# Mutating a nanobody against a Bacillales thioredoxin family protein

The target, a thioredoxin family protein from Bacillales: MGSAKSSASSLISLDSQKFEKYIKEKENIWVYIGRPTCDECDRFSPVLKEVLKENNKQIYYYNTDKARKENEQEMVNQLNKLGVKTVPTMINFKNGKVINTVVGYQDKVSLEKLLKD

The starting nanobody, numbered sequentially: DVQLVESGGGLVQAGGSLRVSCAASGRTSSIYAIGWFRQAPGKEREFVAAIIWIGDDTYYADSVKGRFTISRDSAKNTVYLQMNSLKPEDTAVYYCAAISTNQIGLPSDEKYYNYWGQGTQVTVSS

Every structure and binding effect here was predicted, not measured.

## 1. Tyr32 and Ile52

With histidine in place of Tyr32 and tyrosine in place of Ile52, the nanobody was predicted to bind far more tightly and became the incumbent. In CDR1, His32 kept tyrosine's contact with target Arg35 but gave up those with Thr37 and Arg68. In CDR2, Tyr52 still lay against target Arg68 and added a hydrogen bond to Glu72. This variant alone could not separate their contributions.

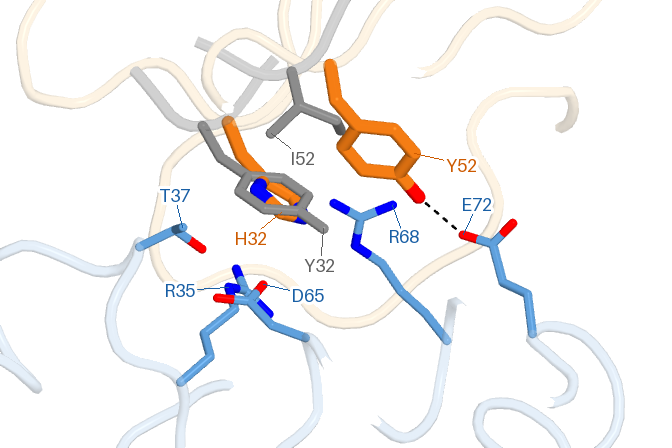
His32 and Tyr52 near target Arg35, Arg68 and Glu72, with old side chains gray, new ones orange and target residues blue. Dashes in these pictures mark polar contacts in a single prediction; a bond that most other predictions lack is treated as absent in the text.

## 2. Gly105

Lysine in place of Gly105 made predicted binding far weaker. This CDR3 glycine had only grazed target Glu72 and Val76. The variant could not be placed reliably, so lack of room for lysine was only a guess.

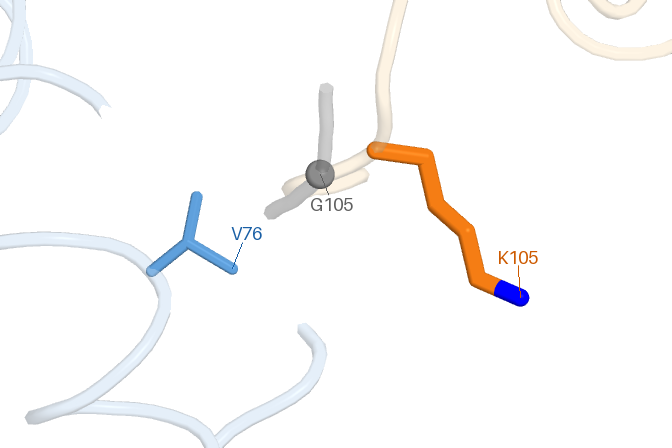
Lysine in place of Gly105, near target Val76.

## 3. Thr101

Asparagine in place of Thr101 tightened predicted binding and was carried forward. This CDR3 position kept its contacts with target Arg35 and Cys38, and now hydrogen-bonded to the backbone of Thr37 and Asp39, which may suit an amide better than a short hydroxyl. The nanobody's Tyr112 also gained a hydrogen bond to target Asn80.

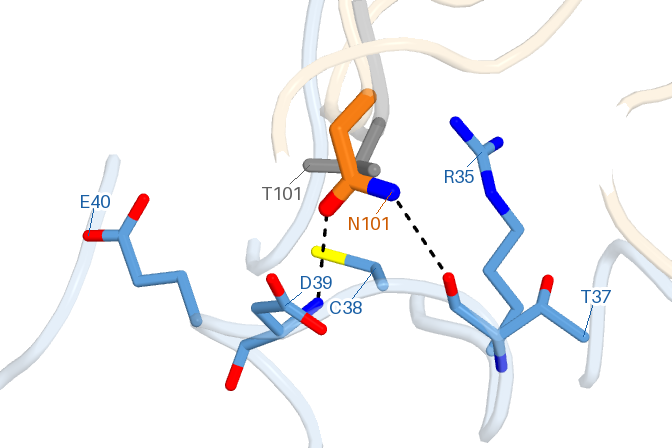
Asparagine in place of Thr101, near target Arg35, Thr37, Cys38 and Asp39.

## 4. Tyr52

The variant with glutamate in place of Tyr52 was predicted to bind far more weakly than the incumbent. No dependable complex emerged. Plausibly, it lost the ring's packing against target Arg68 while bringing a negative charge near Glu72.

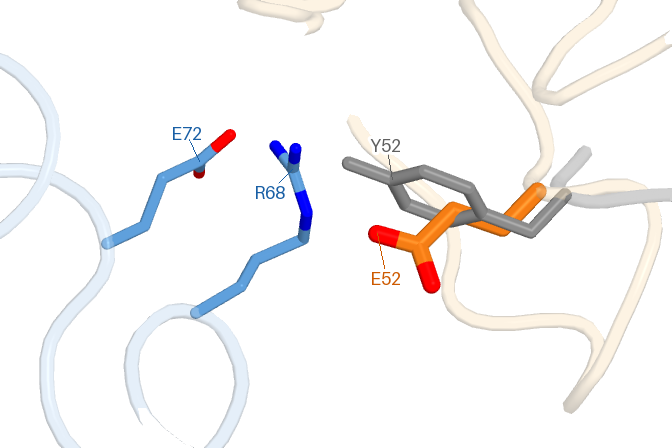
Glutamate in place of Tyr52, near target Arg68 and Glu72.

## 5. Leu106

Modelled binding was much weaker with arginine in place of Leu106. The CDR3 leucine had rested on Glu72, Gln73 and Val76 of a target helix. Arginine lost Gln73, and the nanobody's Tyr112 lost its bond to target Asn80. A compact hydrophobic group seemed to fit better than a long, charged one.

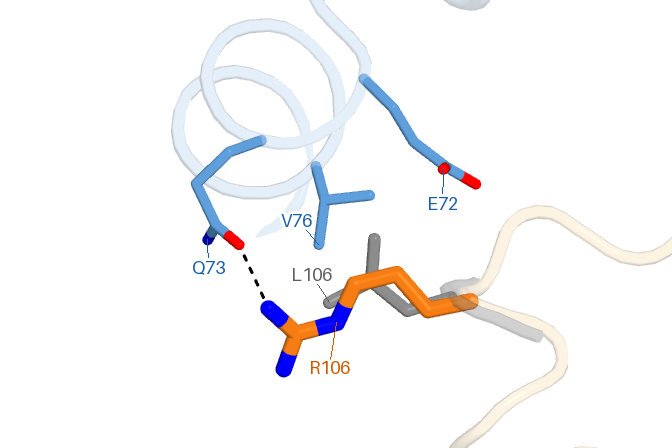
Arginine in place of Leu106, near target Glu72, Gln73 and Val76.

## 6. Tyr52 and Asn101

Tryptophan in place of Tyr52, together with tyrosine in place of Asn101, greatly weakened predicted binding. Larger rings might have disrupted the hydrogen bonds to target Glu72 and the backbone around Thr37, but the structure was too uncertain to blame either mutation.

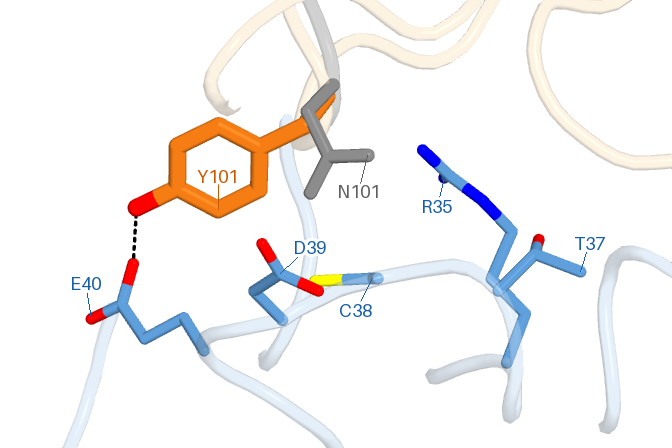
Tyrosine in place of Asn101, near target Arg35, Thr37, Cys38 and Asp39.

## 7. Tyr52

Restoring isoleucine in place of Tyr52 left predicted binding about the same, and the incumbent stayed. Isoleucine kept the contact with target Arg68 but lost the hydrogen bond to Glu72, against which the nanobody's Tyr59 now settled. That bond thus looked dispensable, pointing to His32 as the likelier source of the first variant's gain.

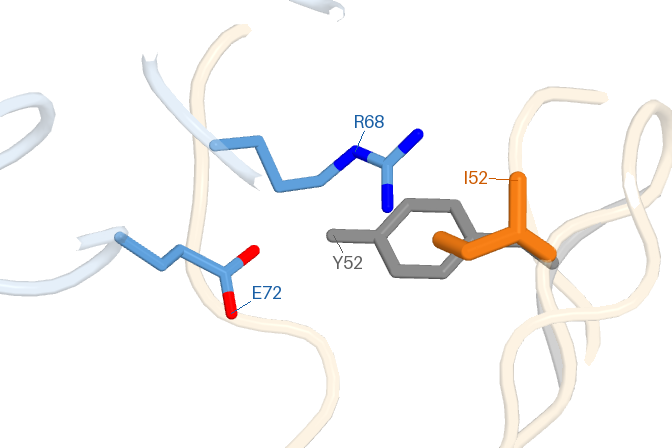
Isoleucine in place of Tyr52, near target Arg68 and Glu72.

## 8. Asn102

With tryptophan in place of Asn102, the nanobody was expected to bind far more weakly. The CDR3 asparagine had nestled against target Thr86 and Val87, pairing backbone to backbone with Val87. A bulky ring may have prevented that close approach, though no trustworthy structure showed it.

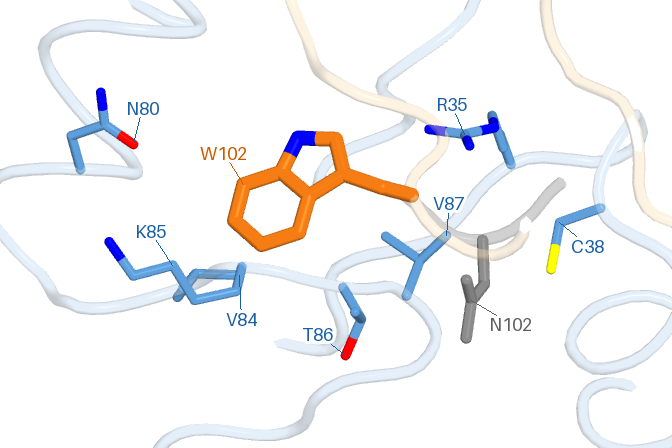
Tryptophan in place of Asn102, overlaid on the earlier design's pose near target Cys38, Thr86 and Val87.

## 9. Tyr52 and Tyr112

This variant carried aspartate in place of Tyr52 and serine in place of Tyr112, and was predicted to bind much more weakly. The tyrosines had hydrogen-bonded to target Glu72 and Asn80, respectively. Shorter replacements might not reach, and aspartate might repel Glu72, but the binding arrangement remained unresolved.

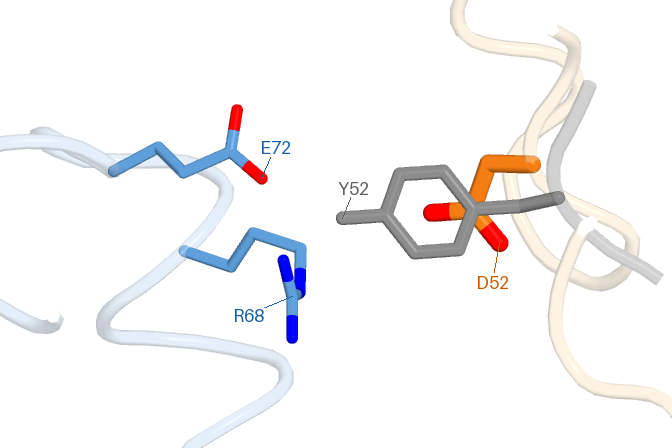
Aspartate in place of Tyr52, near target Arg68 and Glu72.

## 10. Asp57 and Leu106

Glutamate in place of Asp57 and glutamine in place of Leu106 sharply weakened computed binding. In CDR2, Asp57 had formed salt bridges with target Arg68 and Lys69; glutamate kept only Arg68. Gln106 traded packing against target Gln73 for a hydrogen bond, and the nanobody's Tyr59 lost its bond to target Glu72. Either mutation could have been responsible.

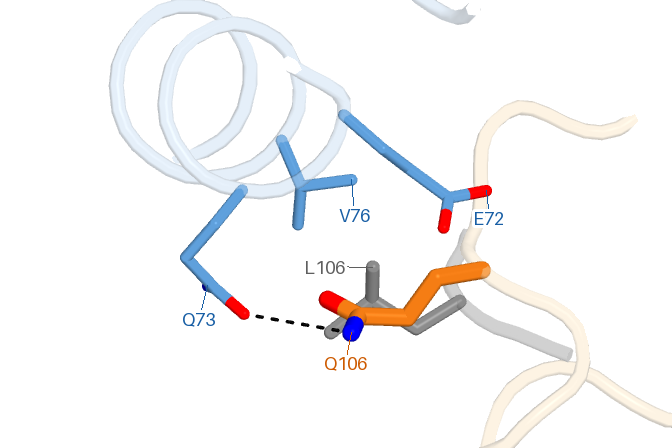
Glutamine in place of Leu106, near target Glu72, Gln73 and Val76.

## 11. Tyr52 and Ser100

Combining isoleucine in place of Tyr52 with glycine in place of Ser100 gave tighter predicted binding and a new incumbent. Ile52 again met target Arg68 without bonding to Glu72. Ser100 had brushed target Arg35, whereas glycine made no lasting contact.

The nanobody's Asn101 let go of target Arg35, Thr37 and Cys38, while its Asn102 reached target Cys38 and its Ser29 reached target Asp39. Since Ile52 alone had been neutral, glycine probably made the difference, perhaps by letting CDR3 resettle.

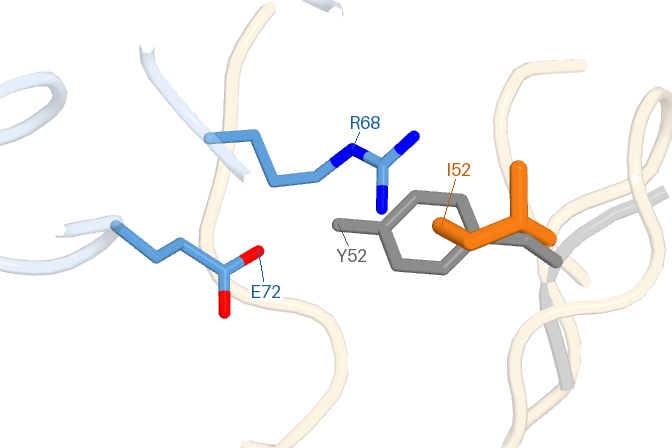
Isoleucine in place of Tyr52, beside target Arg68 and Glu72.

## 12. Tyr112

Predicted binding became far weaker with glutamine in place of Tyr112. The CDR3 tyrosine had leaned on target Val76 and hydrogen-bonded to Asn80. Glutamine held neither contact, suggesting that the ring's surface and reach mattered.

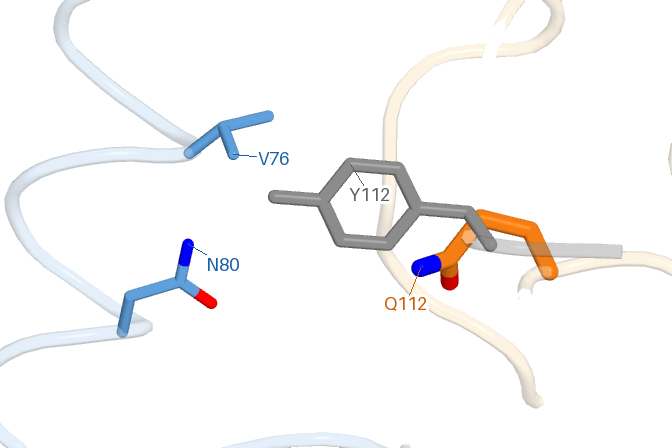
Glutamine in place of Tyr112, near target Val76 and Asn80.

## 13. Ser30 and Ile54

With tyrosine in place of Ser30 and threonine in place of Ile54, the variant was predicted to bind more weakly. Tyr30 lost serine's faint contact with target Asp39, while Thr54 still met target Thr37, offering less hydrophobic surface. The nanobody's Ser29 and Asn102 also lost contacts with target Asp39. Neither mutation was tried alone.

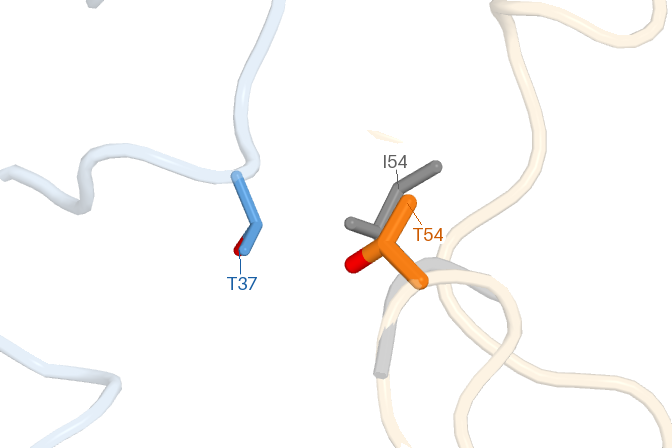
Threonine in place of Ile54, near target Thr37.

## 14. Ser29 and Asp57

Tyrosine in place of Ser29 plus histidine in place of Asp57 left modelled binding far weaker. Serine's hydrogen bond to target Asp39 and aspartate's salt bridge to target Arg68 both faded to glancing contacts. Either loss could have explained the result.

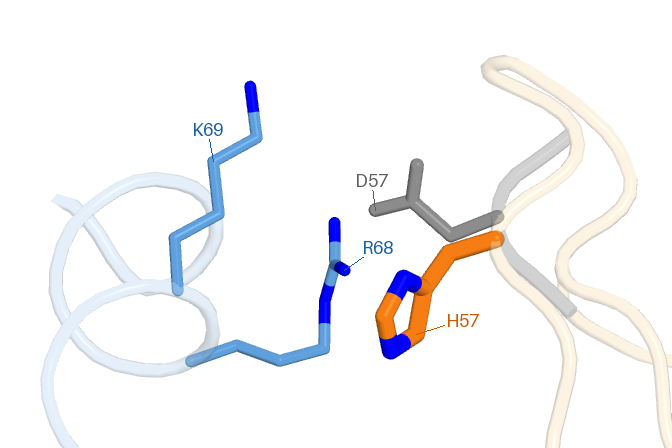
Histidine in place of Asp57, near target Arg68 and Lys69.

## 15. Asp57 and Pro107

A variant with proline in place of Asp57 and isoleucine in place of Pro107 was expected to bind much more weakly. Pro107 had skimmed target Glu72; isoleucine bonded to it through its own backbone and lay against Arg68. These gains apparently could not offset the lost Asp57 salt bridge, though moving prolines may also have reshaped the loops.

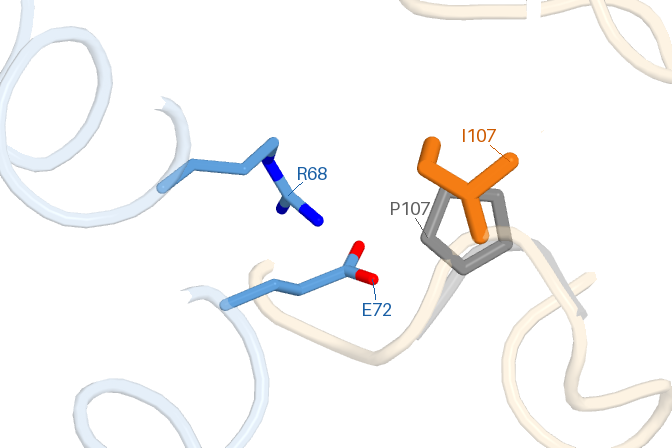
Isoleucine in place of Pro107, near target Arg68 and Glu72.

## 16. Leu106

Isoleucine in place of Leu106 weakened predicted binding greatly. It touched target Glu72 and Val76 but, like arginine, missed Gln73. Because isoleucine is similarly hydrophobic and merely branches closer to the backbone, shape appeared to be decisive.

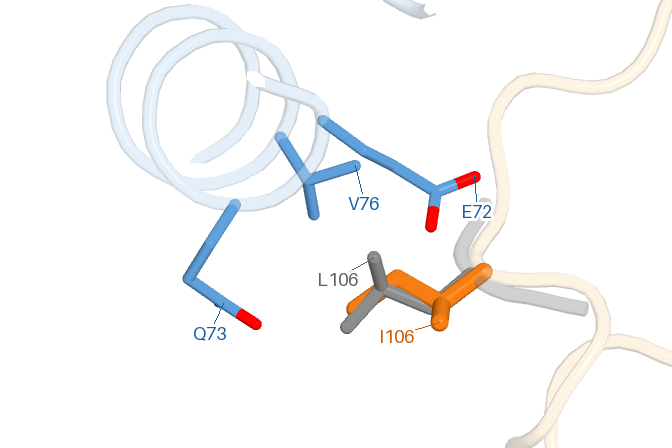
Isoleucine in place of Leu106, near target Glu72, Gln73 and Val76.

## 17. Ile52

The nanobody was predicted to bind far more weakly with threonine in place of Ile52. Threonine scarcely reached target Arg68, and the nanobody's Tyr59 traded packing against target Glu72 for a hydrogen bond to Arg68. The position seemed to need the nonpolar bulk that isoleucine and tyrosine both supplied.

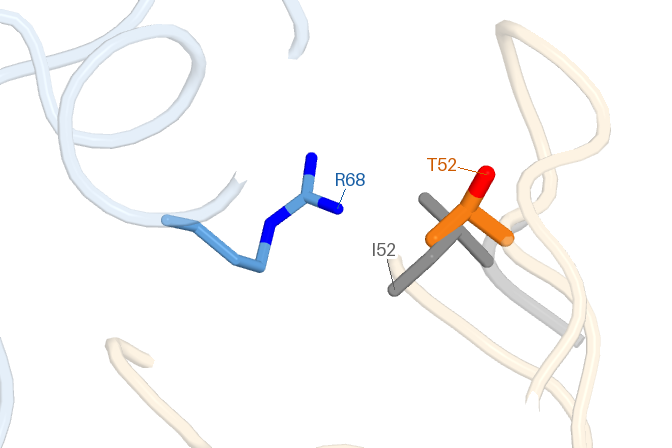
Threonine in place of Ile52, near target Arg68.

## What the predictions favored

Variant 11 was the best overall, predicted to bind far more tightly than the start, with a confidently modelled interface. It carried histidine in place of Tyr32, glycine in place of Ser100 and asparagine in place of Thr101.

Its sequence: DVQLVESGGGLVQAGGSLRVSCAASGRTSSIHAIGWFRQAPGKEREFVAAIIWIGDDTYYADSVKGRFTISRDSAKNTVYLQMNSLKPEDTAVYYCAAIGNNQIGLPSDEKYYNYWGQGTQVTVSS

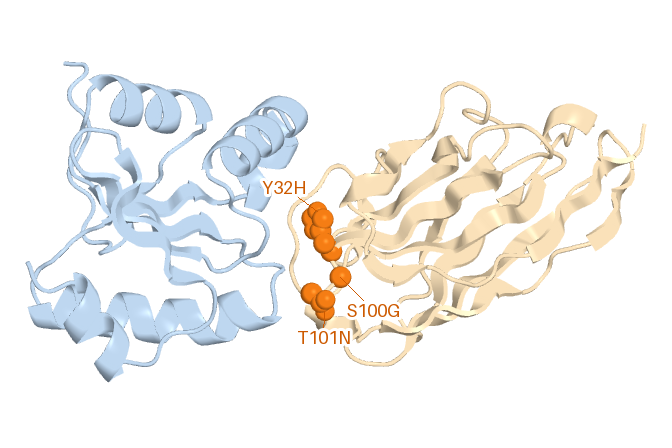
The final complex, with the target pale blue, the nanobody pale orange and side chains that differ from the start as orange spheres.

CDR3 carried much of this interface. The backbones of its Asn102, Gln103 and Ile104 hydrogen-bonded to target Val87, Arg35 and Lys85, respectively, and Ile104 added hydrophobic contact with target Leu79 and Val87. Along the target helix from Glu72 to Asn80, the predictions favored leucine's particular shape at nanobody position 106 and tyrosine's ring and hydroxyl at 112.

Around target Arg68, they favored a sizeable, uncharged side chain at nanobody position 52 and probably aspartate at 57, although that residue was never mutated alone. Near target Arg35 to Asp39, the preferred nanobody combination was His32, a flexible Gly100 and a polar Asn101, with Ser29 supplying a hydrogen bond.

The predictions argued against acidic or small polar residues at nanobody position 52, bulky ones at 102 and 105, and even a conservative swap at 106.